Researcher: How can a binder cover the greasy side chains of a helical surface, accommodate the charges among them and also satisfy the backbone of an exposed strand? That is the problem posed by an HTH lysR-type domain-containing protein from unclassified Elusimicrobiota.

The target: MTVQIKIKLGLRDAADRPFMGIGTAWLLRGVEKAGSLSLAARDMEMSYSKAHKLVKTLEEELGLPVLASSRGGSSRGGSALTPAGRKFLERFERLDAAIKKQAEKLLEIAFPGGRIK

The starting 94-residue minibinder: DKTSEEFKAFFEEHLELILNSPELASKFGQVADQVGSGPPKLEVIVTLKAGKKTMTATWVIAMKLKKLSDDGDDAKFEIEDYEVKTTIEEKEEN

Predicted structure:
Amino acid sequence: MTVQIKIKLGLRDAADRPFMGIGTAWLLRGVEKAGSLSLAARDMEMSYSKAHKLVKTLEEELGLPVLASSRGGSSRGGSALTPAGRKFLERFERLDAAIKKQAEKLLEIAFPGGRIK
Amino acid sequence: DKTSEEFKAFFEEHLELILNSPELASKFGQVADQVGSGPPKLEVIVTLKAGKKTMTATWVIAMKLKKLSDDGDDAKFEIEDYEVKTTIEEKEEN
Repeated sequence: MTVQIKIKLGLRDAADRPFMGIGTAWLLRGVEKAGSLSLAARDMEMSYSKAHKLVKTLEEELGLPVLASSRGGSSRGGSALTPAGRKFLERFERLDAAIKKQAEKLLEIAFPGGRIK
Repeated sequence: DKTSEEFKAFFEEHLELILNSPELASKFGQVADQVGSGPPKLEVIVTLKAGKKTMTATWVIAMKLKKLSDDGDDAKFEIEDYEVKTTIEEKEEN
């Protein structure tokens, strides 16, 4: 019998409220590719309301905007990552990769090939 | 469940190896440095699925960091201390 292992990384604030995770990271990369929060949310089968809340929560915890208007300030035109938002996303992605690599290594020792001993 | 306790003990025994990575401490520190609301906690969620049995372990790690260098995007950090909170849930489907 084979064991499937999934590892998810997140960040919580001092009050244990989640404010960043891989879903938010995928959403932000989707904005970068689609140029729009609503299109990125749709591509992920996520409601716009949820996508907006995820971005807003992250911006509140960072104290910096993560998205900004991409065309002449139109609120309905498009969105792009701010320089601070892109930097944070890149740092989170590097941390996520490093944690996953280490955690998978330890789990392979405990469950070789993903099997339960 | 006894399997849950064994998994928890294994992870906690090896957590020091994960946290003693200078690269990991620096990568977490670089993320944490951008969080204006204060030091974040690292959450690691591991889901193990075997047949109809699913186990989900959540570790929430509060780290005390020491900044070793201020090289902007390449700032270096060291973990001085940490505290971990572990939650394990099991589910079995028929």

Modeller: Every structure and binding outcome here is computed, not measured. Each variant changes the binder and is compared with the parent, the best design so far.

Researcher: Take glutamine in place of Phe10, which lies in the first helix against target Leu106, Ile109 and Ala110. Beneficial, detrimental or neutral?

Modeller: Neutral, by prediction. Glutamine only grazes those residues, so the ring's packing seems dispensable in this parent, which stays.

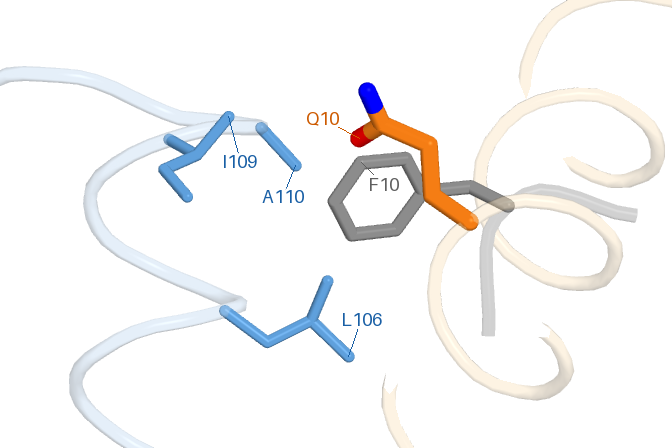
Glutamine in place of Phe10 near target Leu106, Ile109 and Ala110, with the old side chain gray, the new orange and target residues blue. Here and below, any dashes link polar atoms that lie close in one sampled model; the description keeps to bonds found in a majority of the models.

Researcher: Consider isoleucine in place of Val31, threonine in place of both Ile45 and Val60, and lysine in place of Thr87. Val31, in the second helix, meets target Phe88, Arg91 and Leu95. In the strands, Ile45 pairs with target Lys8, Val60 touches target Arg12, and Thr87 has no steady partner. True or false: binding changes very little.

Modeller: True, as modelled. Position 60 loosens, but Ile31 keeps the same partners and Thr45 the backbone bond, which may explain the tolerance.

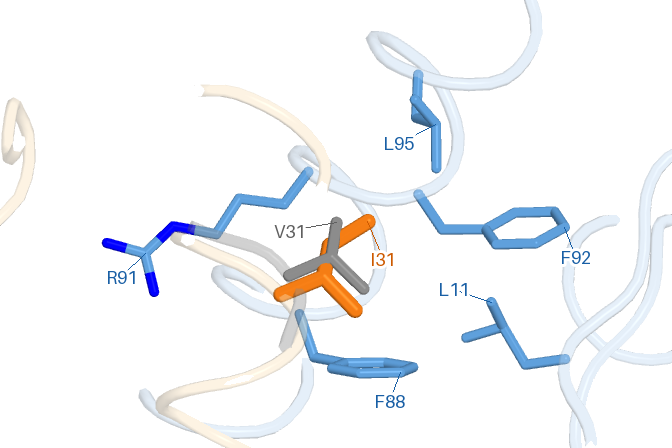
Isoleucine in place of Val31, with target Phe88, Arg91 and Leu95.

Researcher: The first strand gets glutamate in place of Lys41, aspartate in place of Leu42, serine in place of Glu43 and alanine in place of Val46. Lys41 and Glu43 pair with the target's backbone and form salt bridges with its Asp16 and Arg12; Leu42 and Val46 touch its Leu9 and Ile7. Would dropping this variant mean missing a better binder?

Modeller: No, drop it; predicted binding falls sharply, and no reliable arrangement emerges. Losing charge pairing and hydrophobic cover together probably undermines the strand, though no single change can be blamed.

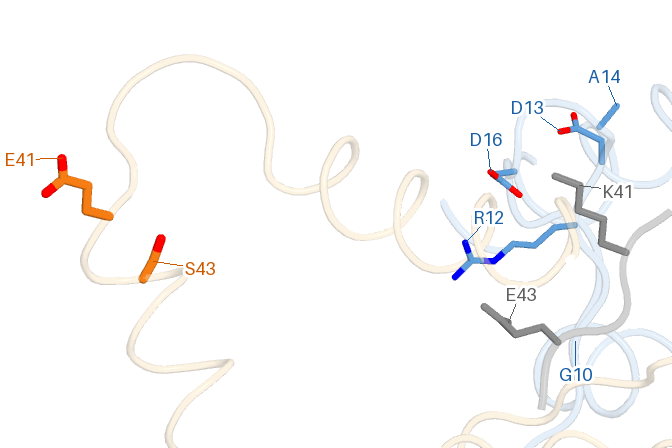
Glutamate in place of Lys41 and serine in place of Glu43, laid onto the parent's pose near target Gly10, Arg12 and Asp16.

Researcher: Evaluate lysine in place of Gln30, a second-helix residue that touches target Arg91 and bonds to it through its backbone.

Modeller: No discernible effect on computed affinity. Both contacts persist, plausibly because neither requires glutamine, though binder Asp73 loses its salt bridge to target Lys87.

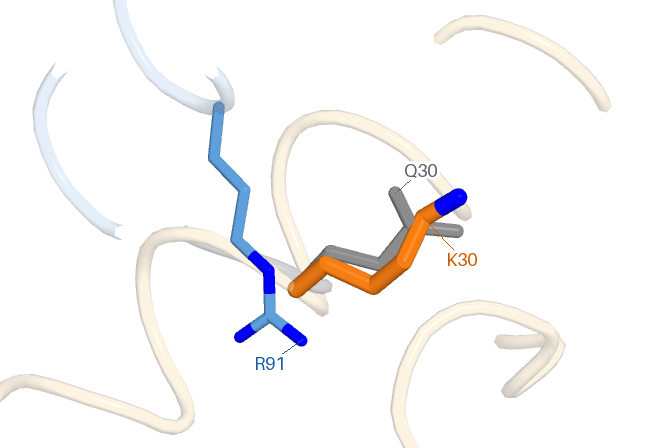
Lysine in place of Gln30, with target Arg91.

Researcher: Choose a label for glutamine in place of Glu43, which pairs with target Gly10 and forms that salt bridge with Arg12.

Modeller: Neutral, in the prediction. The backbone pairing holds, and a hydrogen bond to target Arg12 apparently substitutes for the salt bridge.

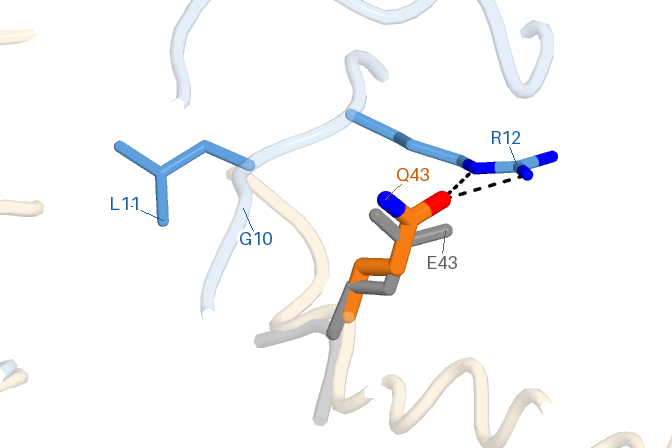
Glutamine in place of Glu43, with target Gly10, Leu11 and Arg12.

Researcher: Now lysine in place of Val31, tyrosine in place of Pro40, glutamate in place of Val46 and asparagine in place of Asp73. The valines cover target Phe88, Leu95 and Ile7. In the loops, Pro40 touches target Phe19, and Asp73 pairs with target Lys87 and Arg91. True or false: little changes.

Modeller: False; predicted binding deteriorates greatly. The binder sits differently, with no steady contact at 31, 40 or 46 and only glancing ones at 73. Charges facing hydrophobic surface are a likely cause, though not an isolated one.

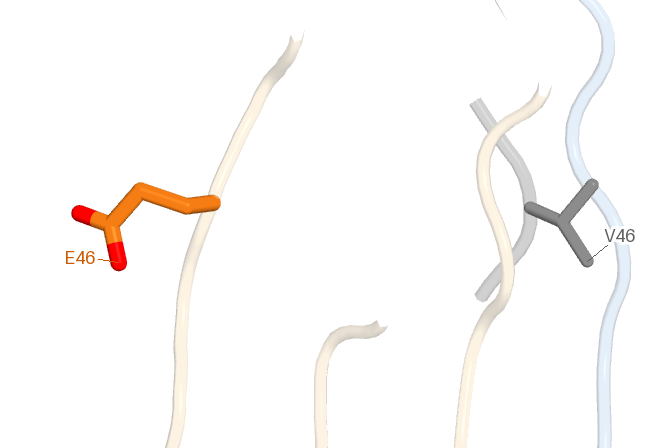
Glutamate in place of Val46, with the old binder laid onto the new pose and no target residue close enough to draw.

Researcher: Would skipping aspartate in place of Ser26, a second-helix residue without steady target contact, cost us a better binder?

Modeller: No, it is expected to bind about the same, probably because aspartate finds no partner either.

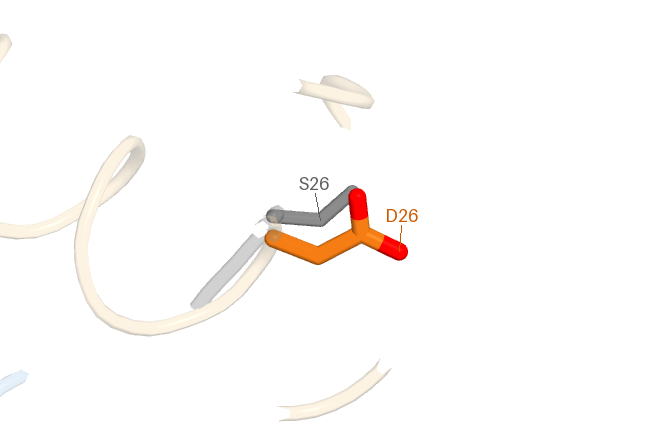
Aspartate in place of Ser26, with no target residue close enough to draw.

Researcher: Evaluate lysine in place of Phe28, which rests against target Leu95 from the second helix.

Modeller: Predicted affinity increases, and this becomes the parent. Lysine still touches Leu95, while binder Glu6 gains target Phe111 and binder Phe7 gains target Val3 and Ile116. The first helix may settle differently; the local contact doesn't explain the gain.

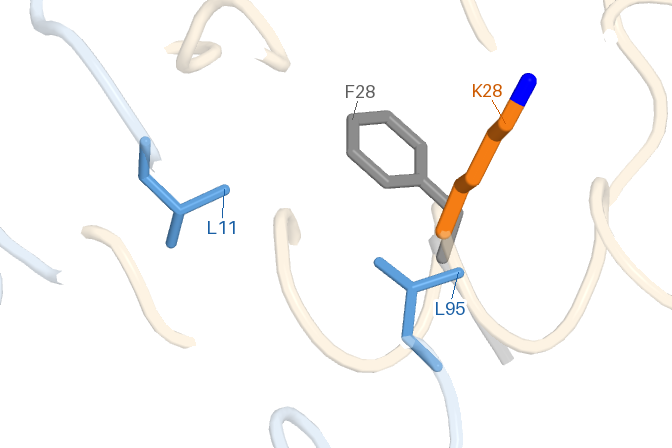
Lysine in place of Phe28, with target Leu11 and Leu95.

Researcher: Label this combination: threonine in place of Glu23, glutamine in place of Val31, valine in place of Leu48 and methionine in place of Lys49. In the second helix, Glu23 grazes target Gln102, and Val31 nestles among target Leu11, Phe88, Arg91 and Leu95. In the strand, Leu48 touches target Ile5 and Lys49 pairs with target Gln4.

Modeller: Strongly detrimental, as computed. The binder shifts: Thr23 meets target Arg91, Arg94 and Leu95, and Gln31 makes only glancing contacts, while both strand positions keep their partners. Polarity at 31 is a suspect, but other changes accompany it.

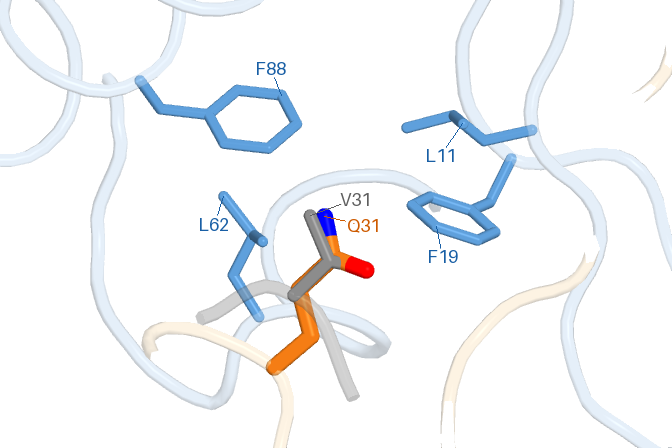
Glutamine in place of Val31, with the old binder laid onto the new pose near target Leu11, Phe19, Leu62 and Phe88.

Researcher: True or false: lysine in place of Glu13, a first-helix residue with no steady target partner, changes binding very little.

Modeller: False; modelled binding deteriorates. Lysine has no partner either, yet binder Phe7 loses target Ile116, and binder Leu42 loses target Leu11 and Leu95. The effect appears indirect.

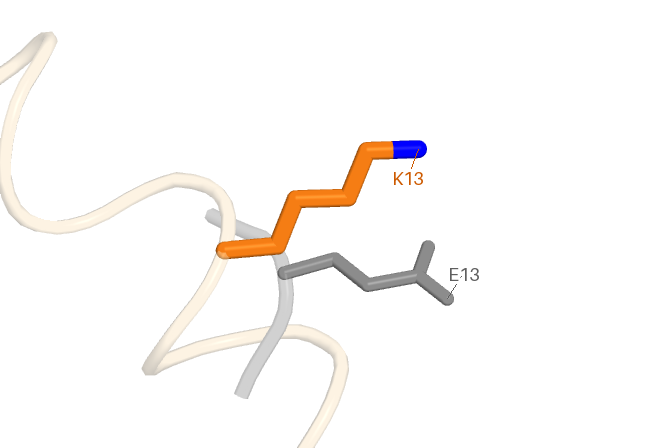
Lysine in place of Glu13, with no target residue close enough to draw.

Researcher: Take valine in place of Ile45, whose backbone pairs with target Lys8. Would dropping it mean missing a better binder?

Modeller: No, drop it; predicted binding declines. The pairing survives, but binder Leu42 loses target Leu95. Similarly sized threonine is tolerated here in the earlier combination, so size alone is a poor explanation.

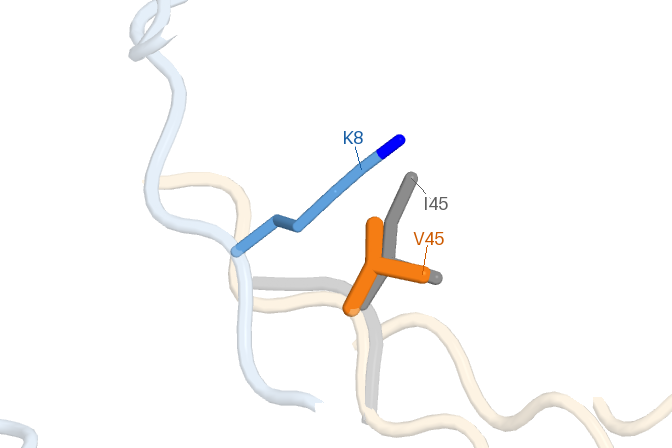
Valine in place of Ile45, with target Lys8.

Researcher: Evaluate lysine in place of Glu13, phenylalanine in place of both His14 and Lys28, and histidine in place of Trp59. His14, in the first helix, touches target Leu106, and Lys28 touches target Leu95. Glu13 and second-strand Trp59 lack steady contacts.

Modeller: Computed affinity increases, and all four changes pass into the new parent. Phe14 reaches target Ile7, Ile99, Gln102, Ala103 and Leu106. Lys13 now touches target Leu106, Phe28 keeps target Leu95, and His59 has no steady partner. A ring filling the space between the target's strand and helix plausibly helps, but no variant isolates it.

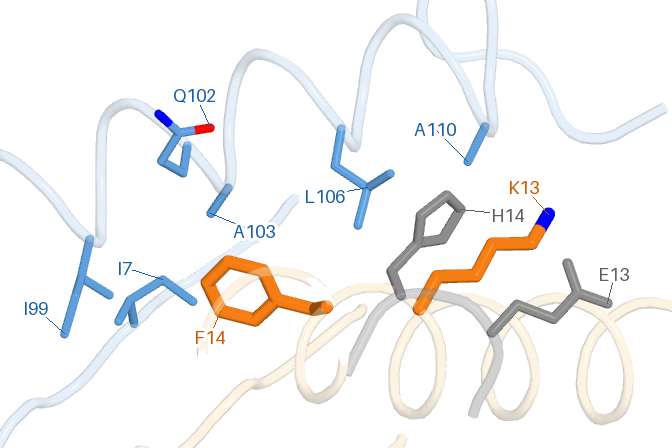
Phenylalanine in place of His14 and lysine in place of Glu13, with target Ile7, Ile99, Gln102, Ala103 and Leu106.

Researcher: Which label suits glutamine in place of Leu24, a second-helix residue lying on target Ala98 and Ile99?

Modeller: Neutral, by prediction, so the parent stays. Glutamine keeps both contacts and hydrogen-bonds to target Gln102 and the Ala98 backbone, perhaps just repaying the cost of taking an amide out of water.

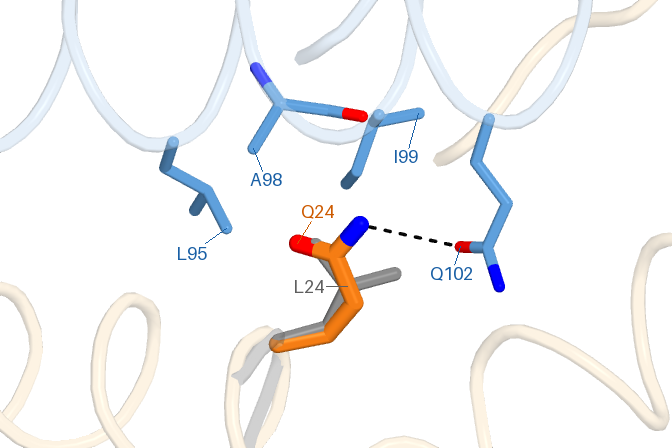
Glutamine in place of Leu24, with target Ala98, Ile99 and Gln102.

Researcher: True or false: phenylalanine in place of Leu17, which touches target Gln102 from the first helix, makes little difference.

Modeller: True, as modelled. The ring meets target Leu106 instead, apparently an even trade.

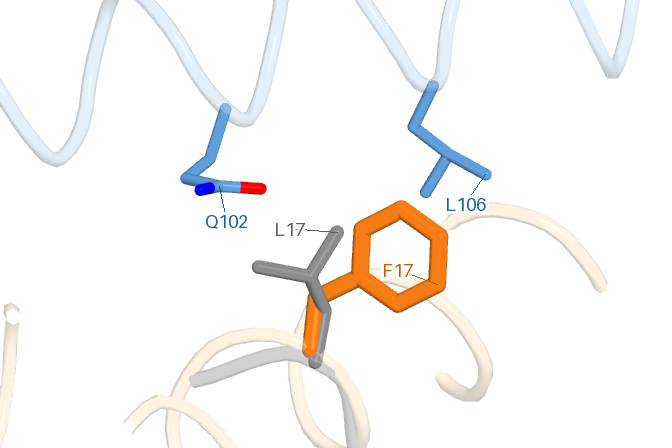
Phenylalanine in place of Leu17, with target Gln102 and Leu106.

Researcher: Consider isoleucine in place of Phe14, asparagine in place of Phe28, aspartate in place of Gln30 and glutamate in place of Asp73. Phe14 spans the target's strand and helix, Phe28 touches its Leu95, Gln30 its Arg91, and Asp73 its Lys87 and Arg91. Would dropping this lose a better binder?

Modeller: No, predicted binding is about the same. Ile14 keeps only target Ala103, positions 28 and 30 keep their partners, and Glu73 loses the salt bridges. New contacts with target Gln102 and Leu106 elsewhere may compensate.

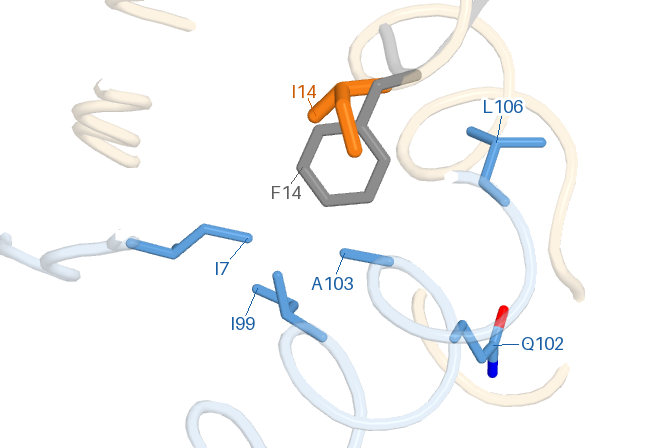
Isoleucine in place of Phe14, with target Ile7, Ile99, Gln102, Ala103 and Leu106.

Researcher: Evaluate arginine in place of Gln34. This second-helix glutamine lies against target Lys87, Phe88 and Arg91, hydrogen-bonding to Arg91 and the backbone of target Ala84 and Phe88.

Modeller: No discernible effect on predicted affinity. Arginine still touches target Lys87 and Arg91, but loses the hydrogen bonds and brings like charges together. The contacts don't explain this tolerance.

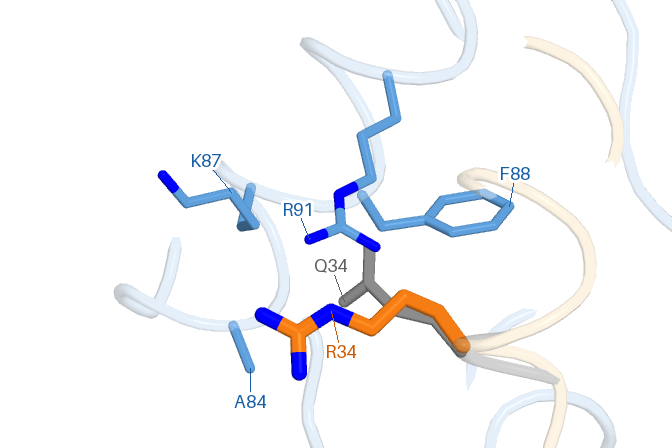
Arginine in place of Gln34, with target Ala84, Lys87, Phe88 and Arg91.

Researcher: Which design comes out best overall?

Modeller: The one with lysine in place of Glu13, phenylalanine in place of His14 and histidine in place of Trp59, with Phe28 restored. It is predicted to bind far better than the start.

Its sequence: DKTSEEFKAFFEKFLELILNSPELASKFGQVADQVGSGPPKLEVIVTLKAGKKTMTATHVIAMKLKKLSDDGDDAKFEIEDYEVKTTIEEKEEN

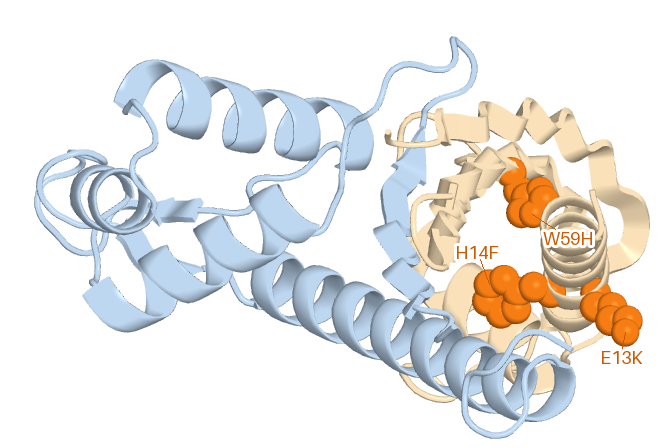
The final complex, with the target pale blue, the binder pale orange and side chains that differ from the start as orange spheres.

Researcher: So what does this target want from a binder?

Modeller: The predictions favor a binder strand, residues 41 to 49, paired with the target's backbone from Gln4 to Arg12. Hydrophobic binder residues 42, 46 and 48 cover target Leu9, Ile7 and Ile5, and isoleucine is preferred to valine at binder position 45.

In the binder's helices, they favor valine or isoleucine at 31 and a hydrophobic residue at 14, although that evidence comes from combined changes. Binder positions 10, 24, 28, 30 and 34 accept the polar replacements tried, and the salt bridge at 43 can become a hydrogen bond.

They argue against combinations that put charged or polar groups at 31 or 46, or that strip the strand of its hydrophobic and charged contacts together. Context also matters: lysine at binder position 13 lowers predicted binding alone, yet belongs to the best design.